# Mutating a nanobody against a phosphopantetheinyl transferase

The target is the 4'-phosphopantetheinyl transferase of Alkalibaculum bacchi, possibly just one domain of it. The site comprises its N-terminal strand, the helices and loops that follow, and part of a strand near the C-terminus.

Target sequence: MIYRYLLPNIAEKLGARQYHLLGEKLLSLALYEEKGIVYEREDIVKNQWGKPRLKKHLHIHYNITHSNNLLMCAIADVDVGIDVEKIREFNYCAALKVCSGDELYCINNGADKDRAFFKYWTLKESYVKAIGTGISYSMKEVNFIIESNEKIYCNKSNCSFRIIEDSKDYIAAICLINY

Starting nanobody: QVQLVESGGGLVQAGDSLRLSCAASGRSLSNSIMGWFRQALGKEREFVAVISRRGDVAYYTDSVKGRFTISRDNAKNTVYLQMNSLKPEDTAVYYCARFEIPPSPRPDVRIIEAYWGQGTQVTVSS

The predicted pose of the binder on its target:
Amino acid sequence: MIYRYLLPNIAEKLGARQYHLLGEKLLSLALYEEKGIVYEREDIVKNQWGKPRLKKHLHIHYNITHSNNLLMCAIADVDVGIDVEKIREFNYCAALKVCSGDELYCINNGADKDRAFFKYWTLKESYVKAIGTGISYSMKEVNFIIESNEKIYCNKSNCSFRIIEDSKDYIAAICLINY
Amino acid sequence: QVQLVESGGGLVQAGDSLRLSCAASGRSLSNSIMGWFRQALGKEREFVAVISRRGDVAYYTDSVKGRFTISRDNAKNTVYLQMNSLKPEDTAVYYCARFEIPPSPRPDVRIIEAYWGQGTQVTVSS
Repeated sequence: MIYRYLLPNIAEKLGARQYHLLGEKLLSLALYEEKGIVYEREDIVKNQWGKPRLKKHLHIHYNITHSNNLLMCAIADVDVGIDVEKIREFNYCAALKVCSGDELYCINNGADKDRAFFKYWTLKESYVKAIGTGISYSMKEVNFIIESNEKIYCNKSNCSFRIIEDSKDYIAAICLINY
Repeated sequence: QVQLVESGGGLVQAGDSLRLSCAASGRSLSNSIMGWFRQALGKEREFVAVISRRGDVAYYTDSVKGRFTISRDNAKNTVYLQMNSLKPEDTAVYYCARFEIPPSPRPDVRIIEAYWGQGTQVTVSS
């Protein structure tokens, strides 16, 4: 299940920390409504890269992302990663660092280069977040062929991907890993 | 349009209690997650409390746990914040917030919208 919060009034009035705290509390209420789970902050544990889990409910996987005024949270029965980005002029140096030659070719020959870059970026970030290793993983090692937002091929096994937001202002991707 | 009107603020002394109310006009609150936020002079607005649609589960920021209680009366279309053992650090404008989930064409996605009240001042003197 994906929770999508477009909260422009809150983003303008909250700092990043308060925005994240609100997202965690809305997630807590969502878990109560979907799974009947009430938990305390002390039940949240993080791995060495900062990925949070519920120590008493390790079968529930979740991941939170935000960009500007868009907050997203995914809840799954398997490892999950979600990433959202506001579409903007992309940094070509970043693209050189994280994209394969084939991915760069698709970006450079697309009608909307910024949107294409953020499709690859959010897909790569969603994978890194799903495996939970953070910055220790090279994004250049996970590569994609995007046929459509619902049909995406990846060089990593046991993974599924979707572009779940492709609006005027935002791209978001989700990764599920079922070992 | 949805309007949220906070009331019950005022000047009190440290250790006193105060009860804030948030009345909604227009659409019923029964399908909304409700919350309270506060903003002290020169600071960012911060989360205080949030309550489930039915009123049976609530979460609080750490600094108010055990002192503040959020509650709701869906029949009166009203949300409350009971503030006990008030401290000068609780001095702020308090805002009511309404979080709605309108129907979505995507069954695996929930969309949440937020609405804010105008705020009510709470001042706690030492």

All structures and binding outcomes here are computer predictions, not measurements. Residues are numbered sequentially along each chain, without an antibody scheme, and mutations are always in the binder.

## Trial 1: p.Asp56Gly

Asp56 in CDR2 rests against target Tyr32 and hydrogen-bonds to it. What happens without this side chain?

Result: The mutation is predicted to be harmful and is dropped. Gly56 makes no lasting contact, and losing the hold on target Tyr32 probably outweighs the contacts gained elsewhere.

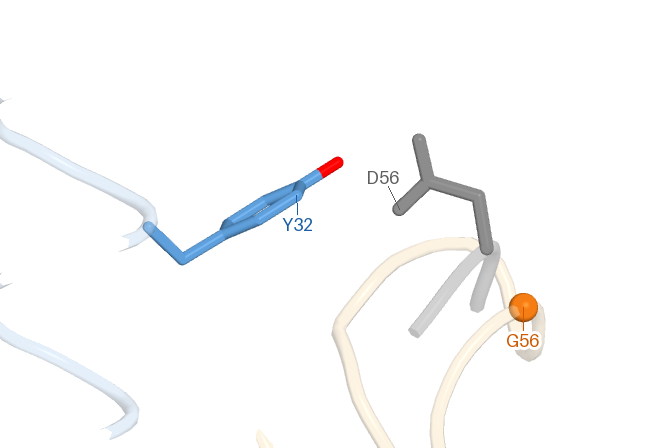
The site of p.Asp56Gly beside target Tyr32, with the old side chain gray, the new residue orange and the target blue. Each close-up shows one of several predicted models, with close polar atoms joined by dashes; the description keeps to bonds found in a majority of the models.

## Trial 2: p.Arg53Phe/p.Arg110Lys

Arg53 in CDR2 forms a salt bridge with target Glu33. Arg110 in CDR3 touches target Met1 and Tyr3 and pairs its backbone with target Ile2 and Arg4. How do phenylalanine and lysine compare?

Result: Predicted to be harmful, the pair is discarded. Phe53 still touches target Glu33, while Lys110 keeps the old contacts and adds a salt bridge to target Glu34. The cost may lie in lost salt bridges to target Glu33 and Arg41, or the lost backbone bond from binder Ile112 to target Leu6.

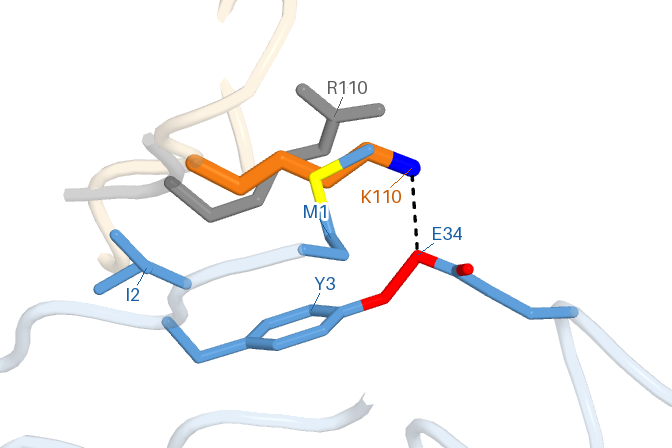
The site of p.Arg110Lys with target Met1, Ile2, Tyr3 and Glu34.

## Trial 3: p.Phe99Met/p.Asp108Arg

In CDR3, Phe99 grazes target Leu22, while Asp108 bonds to the backbone of target Ile2 and pairs with the charge of target Arg162. What do methionine and a charge reversal do?

Result: They are predicted to be very harmful and are dropped. No reliable binding arrangement emerges. Repulsion from target Arg162 is plausible, though Met99 may share the blame.

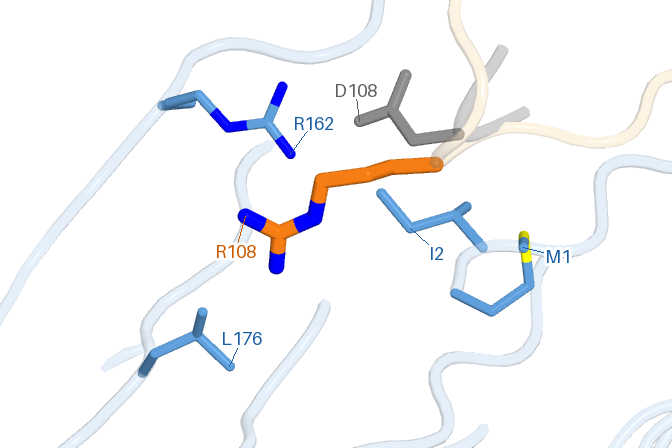
The site of p.Asp108Arg with target Met1, Ile2 and Arg162.

## Trial 4: p.Ile112Tyr/p.Glu113Tyr

Ile112 in CDR3 lies against target Tyr5 and makes backbone bonds with target Arg4 and Leu6. Its neighbor Glu113 has no stable partner. What if both become tyrosine?

Result: This pair is predicted to be helpful and enters the working design. Tyr112 keeps those contacts, touches target Tyr3 and hydrogen-bonds to target Glu33. Target Leu6 gains packing from binder Tyr113 and a backbone bond from binder Ala114. A closer fit or removal of the unpaired charge could explain the gain.

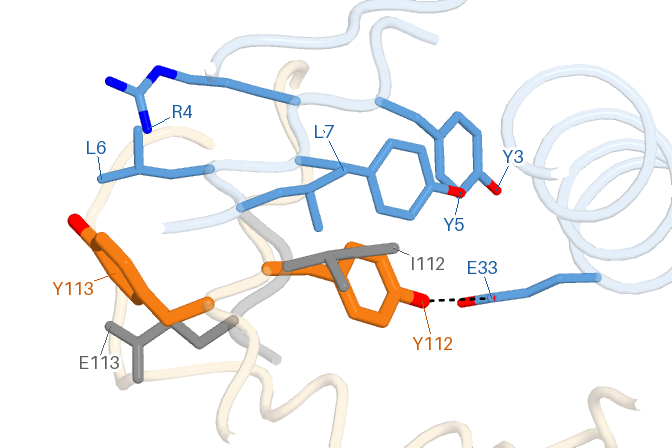
The sites of p.Ile112Tyr/p.Glu113Tyr with target Tyr3 through Leu7 and Glu33.

## Trial 5: p.Ser52Arg/p.Ala114Val

Ser52 in CDR2 brushes target Leu29, and Ala114 in CDR3 contacts target Leu6 and Leu7. How do larger residues fare?

Result: The change is predicted to be very harmful, so the working design stands. The complex cannot be modelled confidently, and crowding at either position is only a guess.

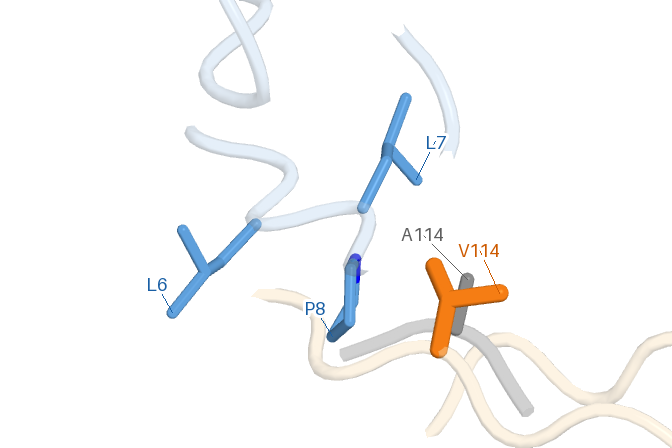
The site of p.Ala114Val with target Leu6, Leu7 and Pro8.

## Trial 6: p.Phe99Ile/p.Arg110Leu

Binder Phe99 now sits against target Leu7 and Leu26. Binder Arg110 keeps its backbone pairing, touches target Tyr3 and forms a salt bridge with target Glu33. What if both become aliphatic?

Result: Predicted to be very harmful, the mutations are dropped. The nanobody's placement becomes uncertain, perhaps through loss of aromatic packing, positive charge or both.

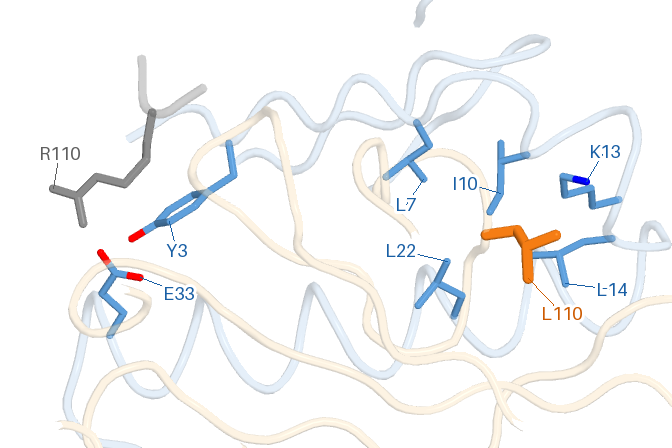
The p.Arg110Leu mutation overlaid on the earlier design's pose, with target residues including Tyr3 and Glu33.

## Trial 7: p.Val50Glu/p.Pro107Leu

Val50 in CDR2 presses against target Leu29, and Pro107 in CDR3 skims target Met1. What do glutamate and leucine bring?

Result: Together they are predicted to be very harmful and are discarded. There is no dependable structure to inspect, but burying a charge against leucine or losing proline's rigidity could be costly.

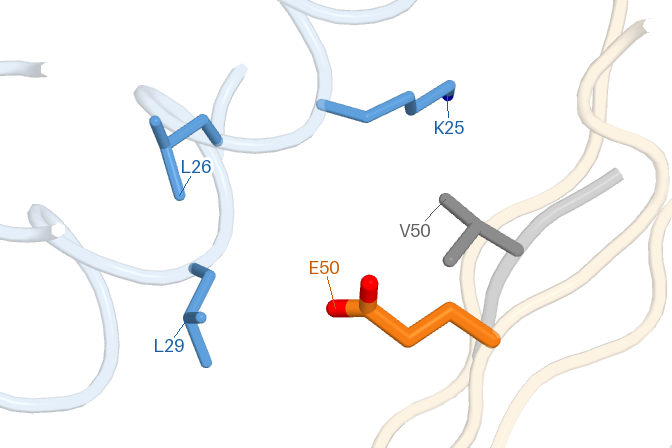
The site of p.Val50Glu with target Lys25, Leu26 and Leu29.

## Trial 8: p.Ser52Leu/p.Val109Trp

Binder Ser52 only just reaches target Leu29, while Val109 in CDR3 leans on target Ile2. What does extra hydrophobic bulk do?

Result: It is predicted to be very harmful and is not kept. No convincing complex forms. Both pairs that enlarge Ser52 fare badly, suggesting limited room, although neither isolates that position.

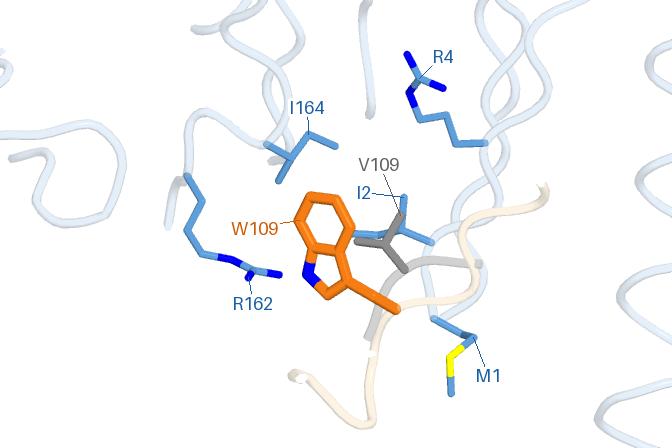
The site of p.Val109Trp with target Ile2, Arg4 and Arg162.

## Trial 9: p.Arg53Leu/p.Tyr112Ile

Target Glu33 receives a salt bridge from binder Arg53 and a hydrogen bond from binder Tyr112, which also lines the target's first strand. What if leucine replaces one and the other reverts?

Result: The combination is predicted to be helpful and becomes the working design, retaining Tyr113. Leu53 rests on target Glu33. Ile112 keeps its backbone bonds and lies along target Tyr3, Arg4 and Tyr5. Aliphatic packing may compensate for the lost polar contacts, but neither mutation can be credited alone.

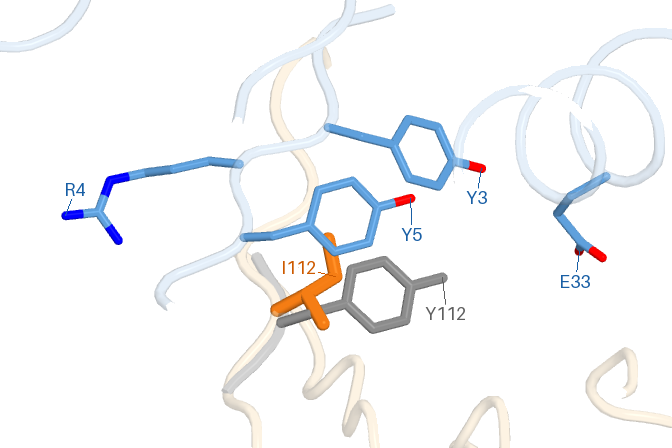
The site of p.Tyr112Ile with target Tyr3, Arg4, Tyr5 and Glu33.

## Trial 10: p.Asp56Tyr/p.Ala114Ile

Binder Asp56 hydrogen-bonds to target Tyr32, while binder Ala114 bonds to the backbone of target Leu6 and touches target Leu7. How do tyrosine and isoleucine fare?

Result: They are predicted to be harmful and are dropped. Tyr56 scarcely reaches target Tyr32. Ile114 still touches target Leu7, but it and binder Ile112 lose their backbone bonds to target Leu6. Branching at 114 may disturb the pairing, consistent with trial 5.

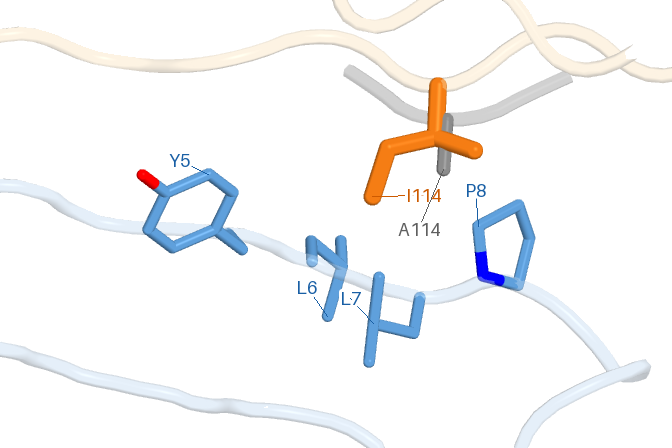
The site of p.Ala114Ile with target Tyr5 through Pro8.

## Trial 11: p.Arg106Lys/p.Arg110Pro

Arg106 in CDR3 bonds to the backbone of target Ile164, near the like-charged target Arg162. Besides its backbone pairing, binder Arg110 now engages target Met1, Tyr3 and Glu34. What follows from lysine and proline?

Result: This variant is predicted to be very harmful and is discarded. Lys106 loses steady contact, Pro110 keeps only the backbone bond to target Arg4, and binder Asp108 loses its bond to target Ile2. Proline lacks an amide hydrogen, so it probably interrupts strand pairing, though Lys106 may contribute.

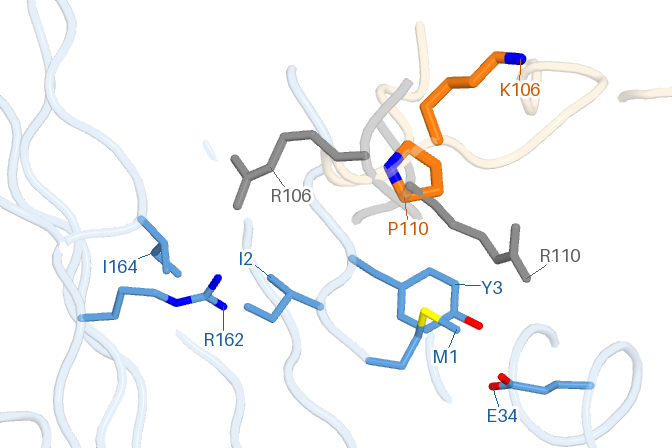
The sites of p.Arg106Lys/p.Arg110Pro with target Ile2, Tyr3, Glu34, Arg162 and Ile164.

## Trial 12: p.Ile111Val/p.Tyr113Asn

In CDR3, Ile111 and Tyr113 now lightly touch target Arg4 and Leu6, respectively. What if both shrink?

Result: The change is predicted to be harmless but no improvement, so the working design stays. Val111 grazes target Arg4 and Asn113 grazes target Leu7. These side chains seem to contribute little, and losing binder Ala114's backbone bond is also tolerated.

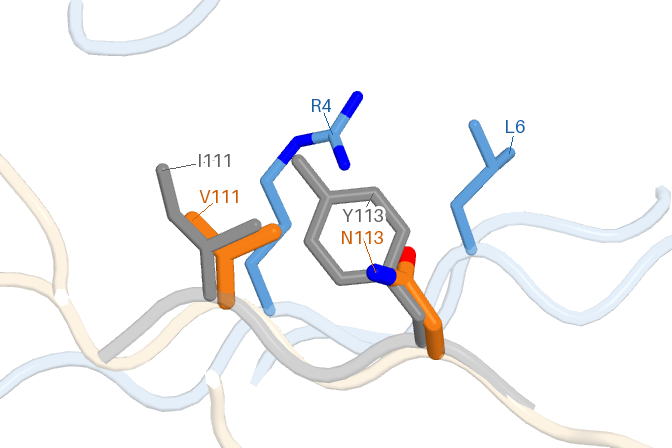
The sites of p.Ile111Val/p.Tyr113Asn with target Arg4 and Leu6.

## Trial 13: p.Asp108Ile

Binder Asp108 has a backbone bond to target Ile2 and a salt bridge to target Arg162. How does an uncharged residue compare?

Result: Isoleucine is predicted to be harmful and is not kept. Its backbone bond survives, but the salt bridge disappears, as does binder Ile112's bond to target Leu6. With trial 3, this suggests a preference for negative charge here.

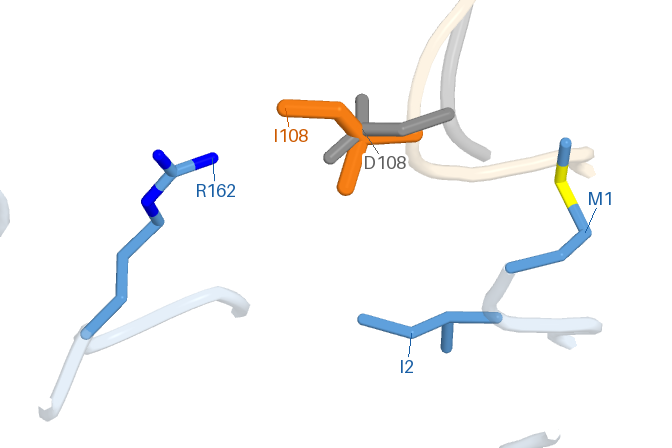
The site of p.Asp108Ile with target Met1, Ile2 and Arg162.

## Trial 14: p.Ile51Val

Ile51 in CDR2 makes glancing contact with target Leu29. Does trimming one carbon matter?

Result: Predicted to be harmless, with no gain, the mutation is left out. Val51 touches target Leu29 just as lightly, probably explaining the tie.

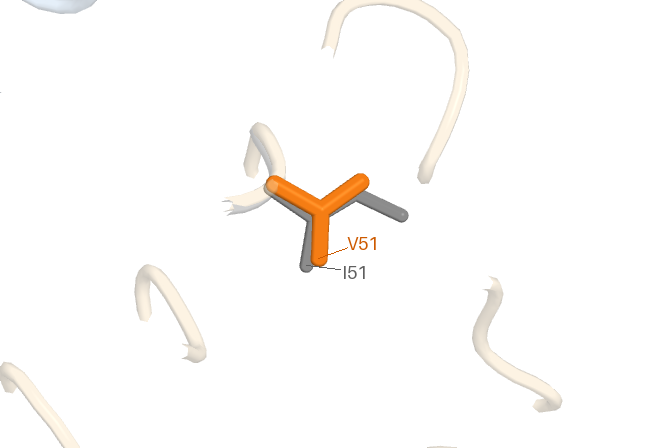
The site of p.Ile51Val, with no target residue near enough to draw.

## Trial 15: p.Val109Glu

Binder Val109 sits against target Ile2. What happens with an acidic side chain?

Result: Glutamate is predicted to be helpful and joins the working design. It trades that packing for a salt bridge with target Arg4, while binder Ile111 gains contact with target Leu6. Charge complementarity is the likely reason.

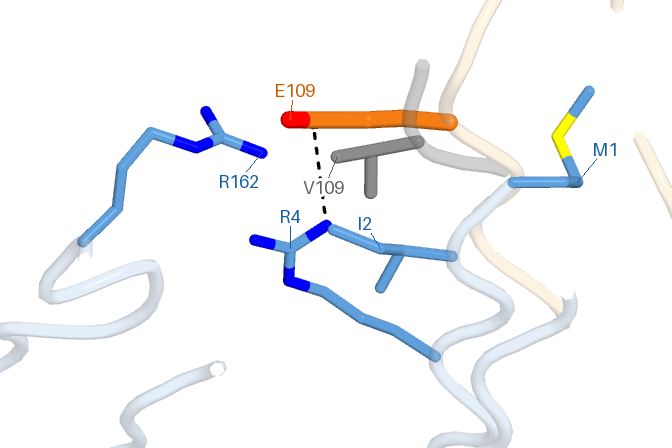
The site of p.Val109Glu with target Met1, Ile2, Arg4 and Arg162.

## The design with p.Arg53Leu/p.Val109Glu/p.Glu113Tyr

The best design carries these three mutations. Its interface is confidently modelled, and it is predicted to bind far better than the start.

Final sequence: QVQLVESGGGLVQAGDSLRLSCAASGRSLSNSIMGWFRQALGKEREFVAVISLRGDVAYYTDSVKGRFTISRDNAKNTVYLQMNSLKPEDTAVYYCARFEIPPSPRPDERIIYAYWGQGTQVTVSS

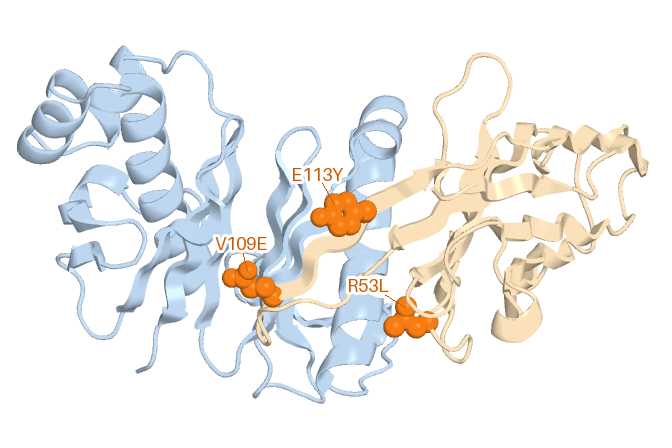
The whole final complex, with the target pale blue, the binder pale orange and the changed side chains as orange spheres.

## What does this target want from a binder?

The predictions favor a CDR3 that pairs with the target's first strand through the backbones of binder residues 108, 110, 112 and 114. Three harmful variants lose the bond between binder Ile112 and target Leu6. Acidic side chains are favored at binder 108 and 109, near target Arg162 and Arg4, although only Glu109 shows a salt bridge in the final model. The best design also has Leu53, Arg110 and a small Ala114, while positions 51, 111 and 113 tolerate smaller residues.

On the target's helices, the predictions favor binder Asp56 against target Tyr32. Binder Ile33, Val50 and Tyr59 cover target Leu29, and binder Phe37, Phe47, Phe99 and Trp116 add aromatic packing, though most of these are never varied.

The clearest thing to avoid is removing the binder's aspartate at 56 or 108. Paired mutations also argue, less directly, against proline at 110, branching at 114, bulk at 52 and charge at 50.